Designing a nanobody against a steroid Delta-isomerase

A phenylalanine sits at the end of a strand, just before a two-glycine loop, in the steroid Delta-isomerase of Polymorphobacter sp. It marks the site approached here by a nanobody of 115 residues. Every structure and binding outcome below is computed, and none comes from experiment.

Target sequence: MLDIEKMTAAVHAYVEGFAKGDPSIIANLFAEDATVEDPIGSPIRHGRAAIHAFYTESMQTGAKLTINGPIRVGADHAAFAFSVNLHFGGSDKHVDVIDTFRFNDNNEITEMRAFWGPGNMHGF

Starting nanobody: QVQLVESGGALVQPGGSLRLSCAASGFTLRGSYVRWYRQAPGKEREWVAGMFVVFDYPSYEDSVKGRFTISRDDARNTVYLQMNSLKPEDTAVYYCNVETKGSYWGQGTQVTVSS

Predicted structure:
């Protein structure tokens, strides 16, 4: 059964996965047949194995996430704004992003979409 | 040892096409931000295109949008710059820059667009 506390906890676990550099923390949040579209308009990644590989790769950047404002939860979705913080070539960079998560009845993420584009990239 | 090797620069007529390559060795590109820069004689180096590789998400300087396409080949650890509808003002040495834990540059490849 869907639970506001469990959906909110999934958002915090997602952020914690990046903080620890542990892609298994993130991949285990997803259903086996889940999808990731990051950013919106890019090729969709299908299945937990591809999702695990994607987060393994993205964590090589050293990205850390900071949630900005409240996590929004309604029905079977969560949405949250956050910054992706990076330190490349000796300077700070960030990307401003909104993620949406859709959940199944087992509180696993079935669809993740990340909303950002070139205008959200700062310091690049 | 980290190395970046650009290739594909040539002499081409206006309206022609070239594909530049930036091949990396000693590290994988997927954890990096890759840029193409160019420098014409007597001018400052200018940014042309960039890609945050893990997201396969490109960006372009306004004058090359619709003509140039940056792409990647993970199996070859290489980023490409496909340049179409080339103009004389595209004449320059093209450089690959990779940002990861450090900043790395290739030696450049010459593109000349002339009739």
């Amino acid at each position: 059964m869907l639970d506001i506390e469990k959906m909110t906890a999934a958002v915090h676990a997602y952020v914690e996965g990046f903080a620890k550099g542990d892609p298994s923390i993130i991949a285990n949040l997803f259903a086996e047949d889940a999808t990731v579209e990051d950013p919106i308009g890019s090729p969709i990644r299908h299945g937990r194995a591809a999702i695990h590989a994607f987060y393994t790769e993205s964590m090589q950047t050293g990205a850390k996430l900071t949630i900005n404002g409240p996590i929004r939860v309604g029905a079977d979705h969560a949405a949250f704004a956050f910054s992706v913080n990076l330190h490349f070539g000796g300077s700070d960079k960030h990307v401003d992003v909104i993620d949406t998560f859709r959940f199944n009845d087992n509180n696993e993420i079935t669809e993740m979409r990340a909303f950002w584009g070139p205008g959200n990239m700062h310091g690049f | 040892q980290v190395q970046l090797v650009e290739s594909g620069g040539a002499l081409v007529q206006p309206g022609g096409s070239l594909r530049l390559s930036c091949a990396a060795s000693g590290f994988t590109l997927r954890g990096s931000y890759v840029r193409w820069y160019r420098q014409a004689p007597g001018k400052e180096r200018e940014w042309v295109a960039g890609m945050f590789v893990v997201f396969d998400y490109p960006s372009y300087e306004d004058s090359v949008k619709g003509r140039f396409t940056i792409s990647r080949d993970d199996a070859r650890n290489t980023v490409y710059l496909q340049m179409n509808s080339l103009k004389p003002e595209d004449t320059a040495v093209y450089y690959c820059n990779v940002e990861t834990k450090g900043s790395y540059w290739g030696q450049g490849t010459q593109v000349t667009v002339s009739s």

Numbering runs sequentially along each chain and follows no antibody scheme. The landmark phenylalanine is target F88, contacted by binder Y33 in CDR1, F52 in CDR2 and E99 in CDR3. Binder R30 forms a salt bridge with target E57, while binder V54, F55 and Y57 extend the CDR2 surface. Each trial modifies the best design so far and is compared with it.

Trial 1 combines T28H, R35V and F52K, and the model expects binding to fall sharply. No reliable pose emerges. Binder T28 only grazed the target and R35 lay near the like-charged target K93, but F52 rested against target T61, L86, F88 and F124. A lysine plausibly suits that greasy patch poorly, although the three effects cannot be separated.

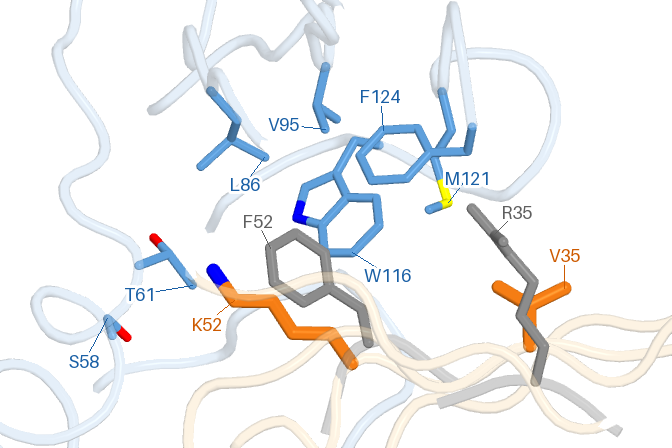
F52K and R35V with target L86, W116 and F124, showing old side chains in gray, new ones in orange and target residues in blue. Here and below, any dashes link polar atoms that lie close in one sampled model; only those that persist from model to model count as bonds in the text.

In trial 2, the K101L variant is predicted to bind more weakly than the starting design. This CDR3 position only brushes the target's glycine loop with either side chain, so the contacts do not explain the loss.

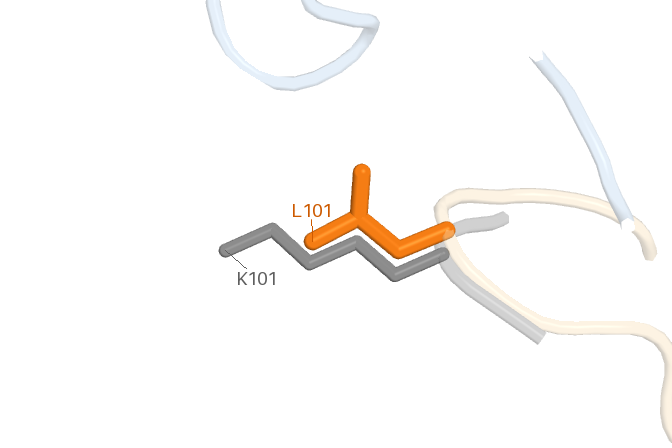
K101L, with no target residue near enough to be drawn.

With F55Y in trial 3, the predicted hold on the target is essentially unchanged. Both rings lie against target D38, P39, F54 and W116, so this pocket appears to accommodate the extra hydroxyl. The starting design is retained.

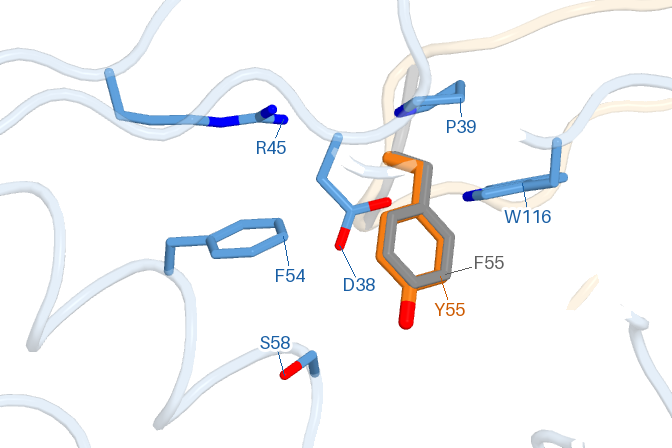
F55Y with target D38, P39, F54 and W116.

Trial 4 builds the E99R variant, which is predicted to be much the weaker binder. Its placement is uncertain. The binder's glutamate lay against target F88 and hydrogen-bonded to the backbone of G89. Arginine reverses the charge near target K93, which probably introduces repulsion.

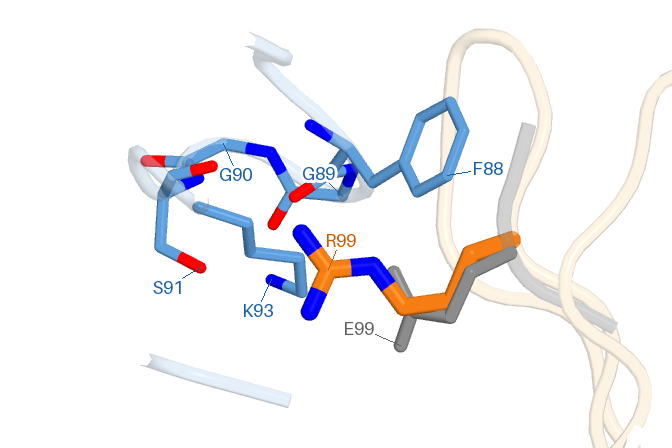
E99R laid onto the earlier design's pose, with target F88, G89 and K93.

For Y33L, F52L and F55Y in trial 5, the model reports impaired binding. Binder L33 trades target M121 for K93, L52 loses target T61 and L86, and Y55 keeps its neighbors. Binder V54 also loses a backbone hydrogen bond to target R45. Since F55Y alone was neutral, the leucines are the likelier cause, perhaps covering the hydrophobic surface less well than rings.

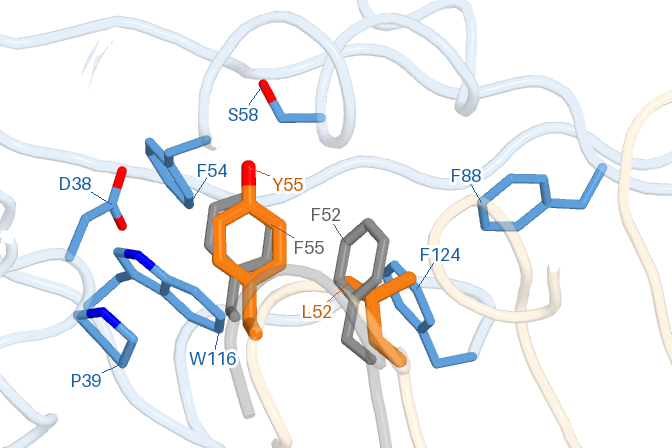
F55Y and F52L with target P39, F54, F88, W116 and F124.

Trial 6 models G31P, which appears to enhance binding. The proline makes no steady target contact, and the glycine made only glancing ones. Elsewhere, binder S32 now meets target F88, E99 settles against G89, and K101 forms a backbone hydrogen bond with G89, although R30 packs less closely with target E57. Proline restricts the backbone and may hold CDR1 in a useful shape. This becomes the best design so far.

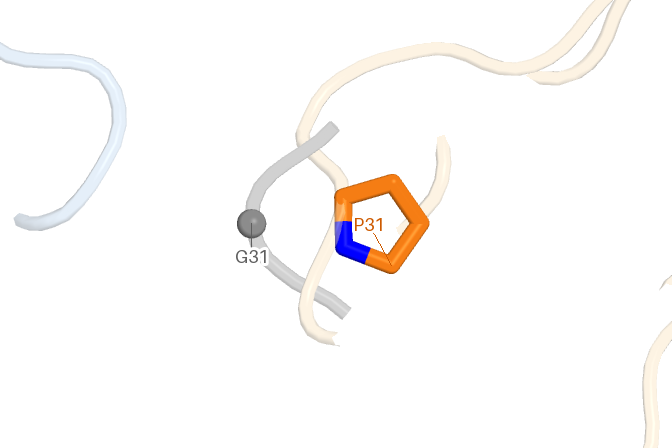
G31P, with the old binder laid onto the new pose and no target residue near enough to be drawn.

For S32P, F55Y and E99D in trial 7, the model expects binding to rise. Each keeps its predecessor's partners: binder P32 meets target F88, Y55 occupies the same pocket, and D99 contacts F88 and G89 while salt-bridging to K93, as E99 had come to do. Binder R30 regains its packing against target E57. A stiffer CDR1 or a shorter acid could help, but neither is isolated. All three substitutions are carried forward.

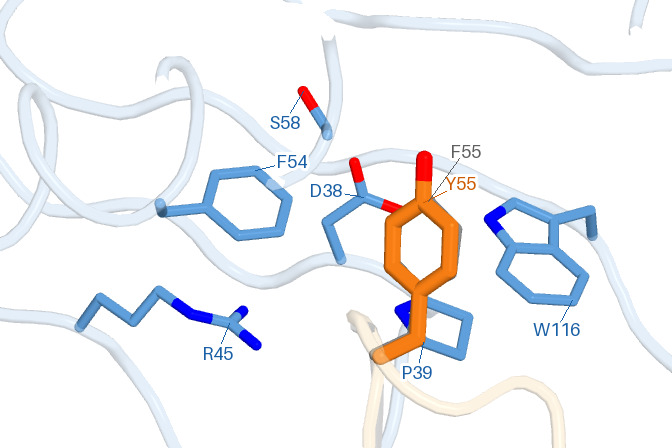
F55Y with target D38, P39, R45, F54 and W116.

In trial 8, the P32F variant is expected to bind far more weakly than the best design so far. The new ring still touches target F88, but binder D99 and K101 lose contacts with target G89, and binder F52 leaves W116. The bulkier residue may shift how the loops sit on the target.

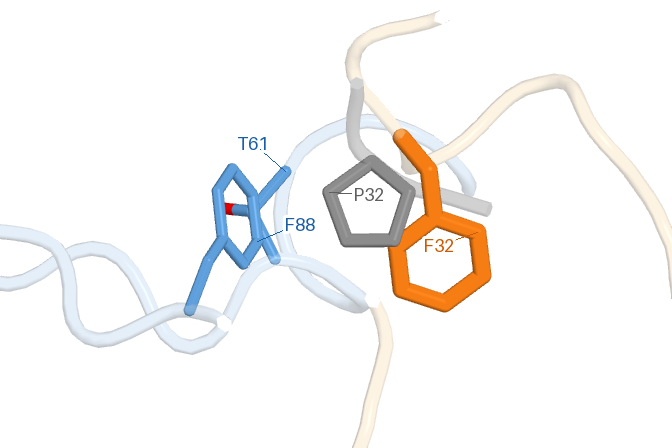
P32F with target T61 and F88.

With P32A in trial 9, the predicted hold loosens greatly. Alanine scarcely reaches target F88, and binder K101 loses its backbone bond to target G90. New contacts from binder F52 and Y57 evidently do not compensate. Since both a larger and a smaller residue fare badly, proline's particular shape and backbone restraint probably matter here.

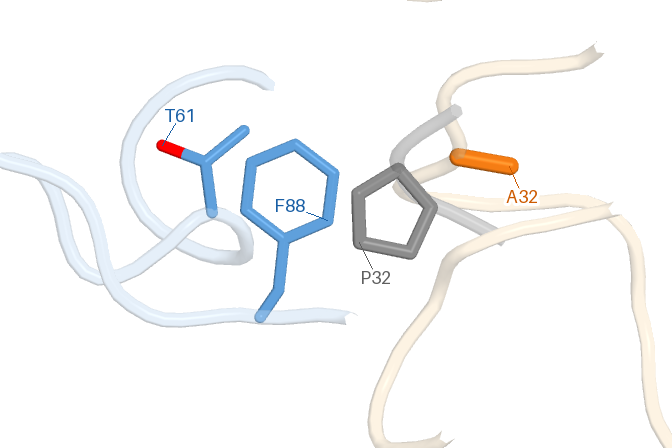
P32A with target T61 and F88.

Trial 10 builds a variant with Y33W, R35W and Y55L, predicted to be much the weaker binder. The model cannot place it confidently. Two bulky indoles replace binder residues near target F88 and K93, while the ring beside target P39 and W116 disappears. Crowding or an underfilled pocket could be responsible.

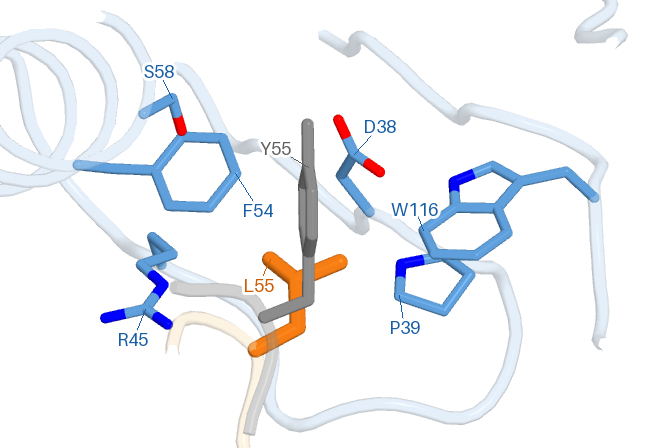
Y55L with target D38, P39, F54 and W116.

For K101H in trial 11, the model reports essentially unaltered binding. Histidine preserves the hydrogen bonds to target G89 and G90. These join backbone to backbone, which may explain why the side chain can be exchanged. Binder K101 stays.

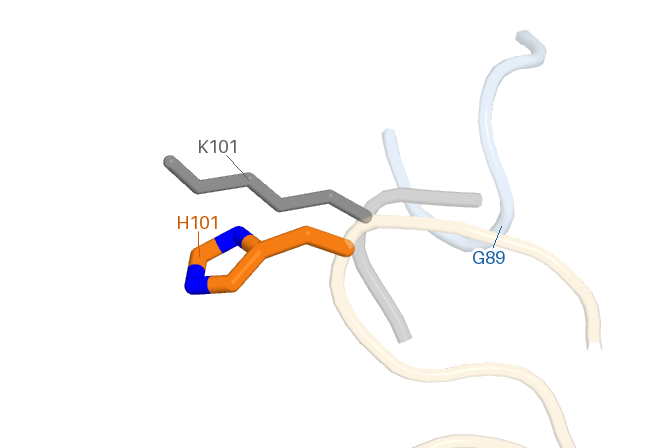
K101H with target G89.

Trial 12 models Y57W, which appears to impair binding. The binder's indole keeps target P39, W116 and P118 but exchanges M121 for G117, while binder S59 gains a contact with P118. The larger ring may fit less comfortably, though the contacts give no clear cause.

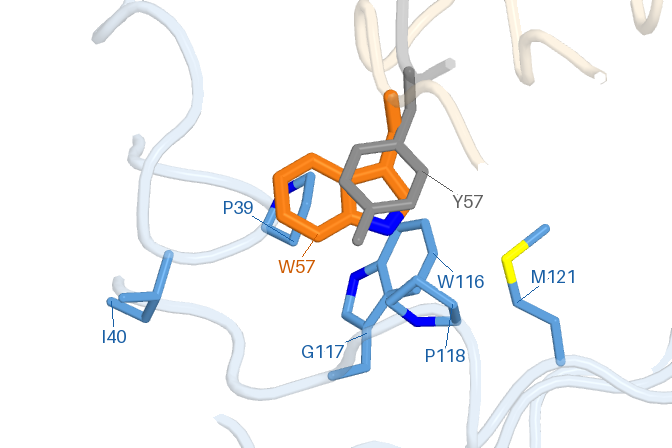
Y57W with target P39, W116, G117, P118 and M121.

For P32E, D99Y and T100V in trial 13, the model expects binding to fall steeply. It finds no dependable pose. The binder gives up both the proline against target F88 and the acid paired with target K93, either of which could be costly. Binder T100 bonded to target G89 through its backbone, which valine could in principle still do.

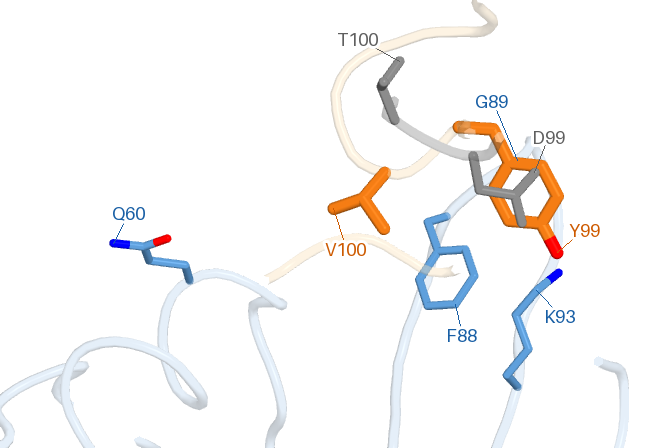
D99Y and T100V with target F88, G89 and K93.

In trial 14, the variant with Y33F, Y57M and G102E is predicted to bind on par with the best design so far. Binder F33 keeps target F88 and F124 and adds M121, while E102 only skims the glycine loop. Binder M57 touches the same residues as the tryptophan did, so its flexibility may be what lets it fit. None is adopted.

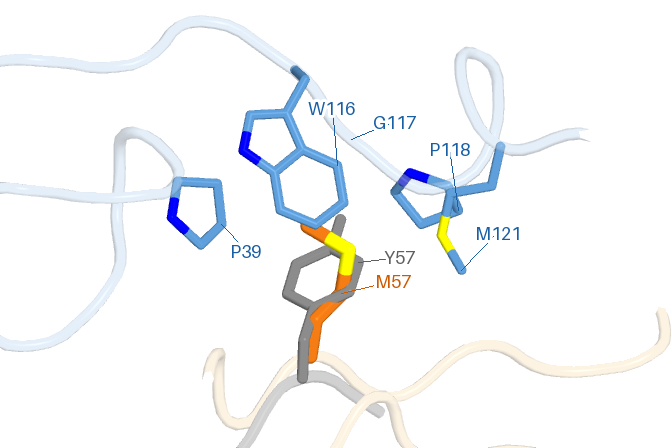
Y57M with target P39, W116, G117, P118 and M121.

With F52W, Y57K and G102D in trial 15, the predicted hold loosens greatly. Binder W52 keeps target L86, W116, M121 and F124 and adds V95, but K57 retains only target P39. Binder D102 stays peripheral, and the salt bridge from D99 to target K93 disappears. Lysine probably suits this nonpolar surface poorly, though the larger ring could also disturb the fit.

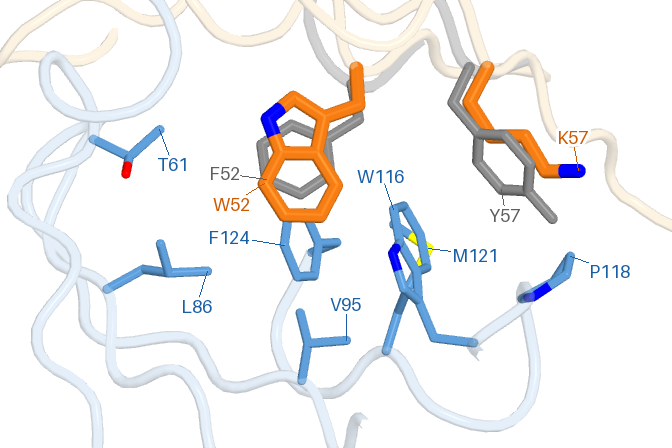
F52W and Y57K with target L86, V95, W116, P118, M121 and F124.

Trial 16 builds the G102S variant, predicted to be neither stronger nor weaker. Like glycine, serine merely brushes target G89 and G90, consistent with a tolerant position at the edge of the interface. Binder F52 slips off target L86 without evident cost. The glycine stays.

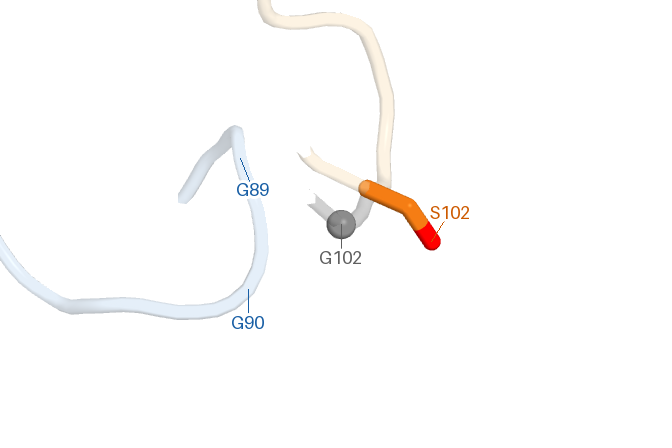
G102S with target G89 and G90.

For Y55W, S59F and D99N in trial 17, the model reports severely impaired binding. No trustworthy pose results. Tryptophan may overfill the pocket by target P39 and W116, phenylalanine adds bulk near target M121, and asparagine lacks the charge that paired with target K93. Their shares of the loss are unknown.

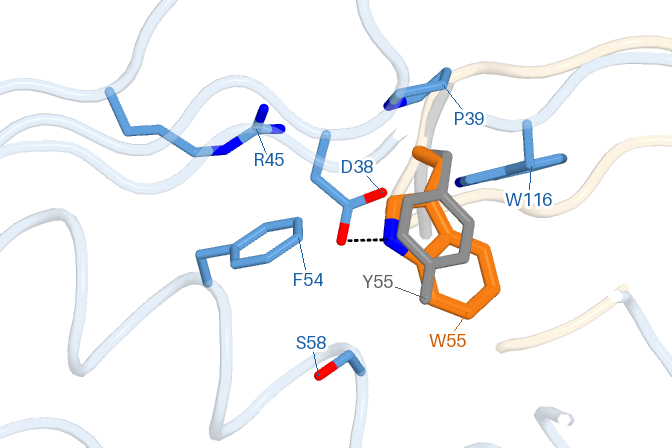
Y55W with target D38, P39, F54 and W116.

Trial 18 models Y33H, S59F and G102Q, which together appear to impair binding greatly. Binder H33 still meets target F88 and F124, F59 now lies against M121 and F124, and Q102 grazes G89. However, binder D99 loses its salt bridge and S103 leaves target G89. A polar ring at 33 or added bulk at 59 may unsettle the CDR3 contacts.

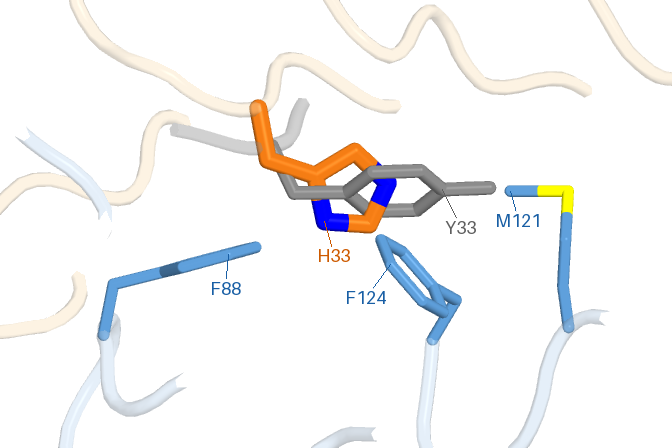
Y33H with target F88, M121 and F124.

For Y33F in trial 19, the model expects binding to hold. The binder's ring keeps target F88 and F124 and adds M121, suggesting that the hydroxyl is dispensable on this hydrophobic surface. The tyrosine is retained.

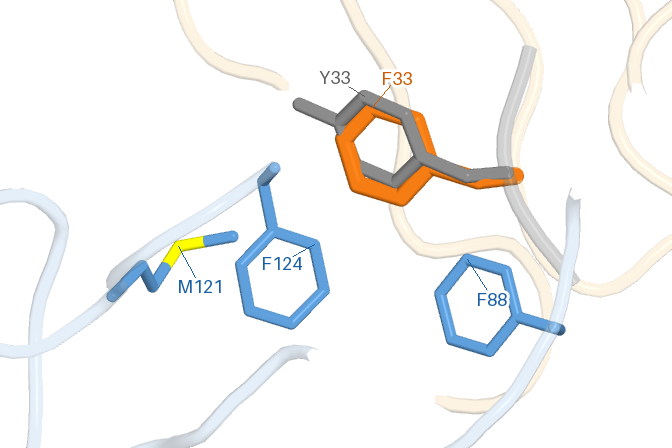
Y33F with target F88, M121 and F124.

The best design overall comes from trial 7 and carries G31P, S32P, F55Y and E99D. Its interface is modeled with confidence, and it is predicted to bind far better than the starting nanobody.

Final nanobody: QVQLVESGGALVQPGGSLRLSCAASGFTLRPPYVRWYRQAPGKEREWVAGMFVVYDYPSYEDSVKGRFTISRDDARNTVYLQMNSLKPEDTAVYYCNVDTKGSYWGQGTQVTVSS

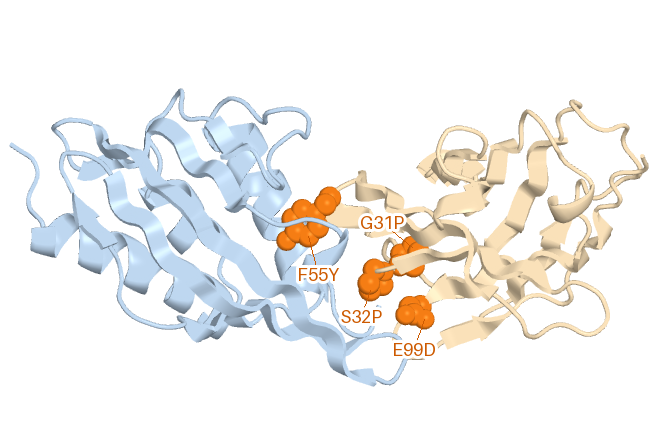
The whole final complex, with the target pale blue, the binder pale orange and side chains that differ from the start as orange spheres.

Against this target, the predictions favor prolines at binder positions 31 and 32, the first apparently shaping CDR1 and the second resting on target F88. They favor tyrosine or phenylalanine at binder 33, against target F88 and F124, and at binder 55, against target D38, P39, F54 and W116. Phenylalanine suits binder 52, and tyrosine, or possibly methionine, suits binder 57 beside target P118. Binder 99 does best with an acid facing target K93, while the neighboring CDR3 backbone bonds to target G89 and G90. Binder R30 and V54 contact the helix bearing target E57, but no alternatives were tried.

The predictions disfavor phenylalanine or alanine at binder 32, tryptophan at 57, arginine at 99 and leucine at 101. On the weaker evidence of combined substitutions, they also discourage lysine at 52 or 57, phenylalanine at 59, an uncharged residue at 99, and leucine or tryptophan in place of the rings at 33, 52 and 55.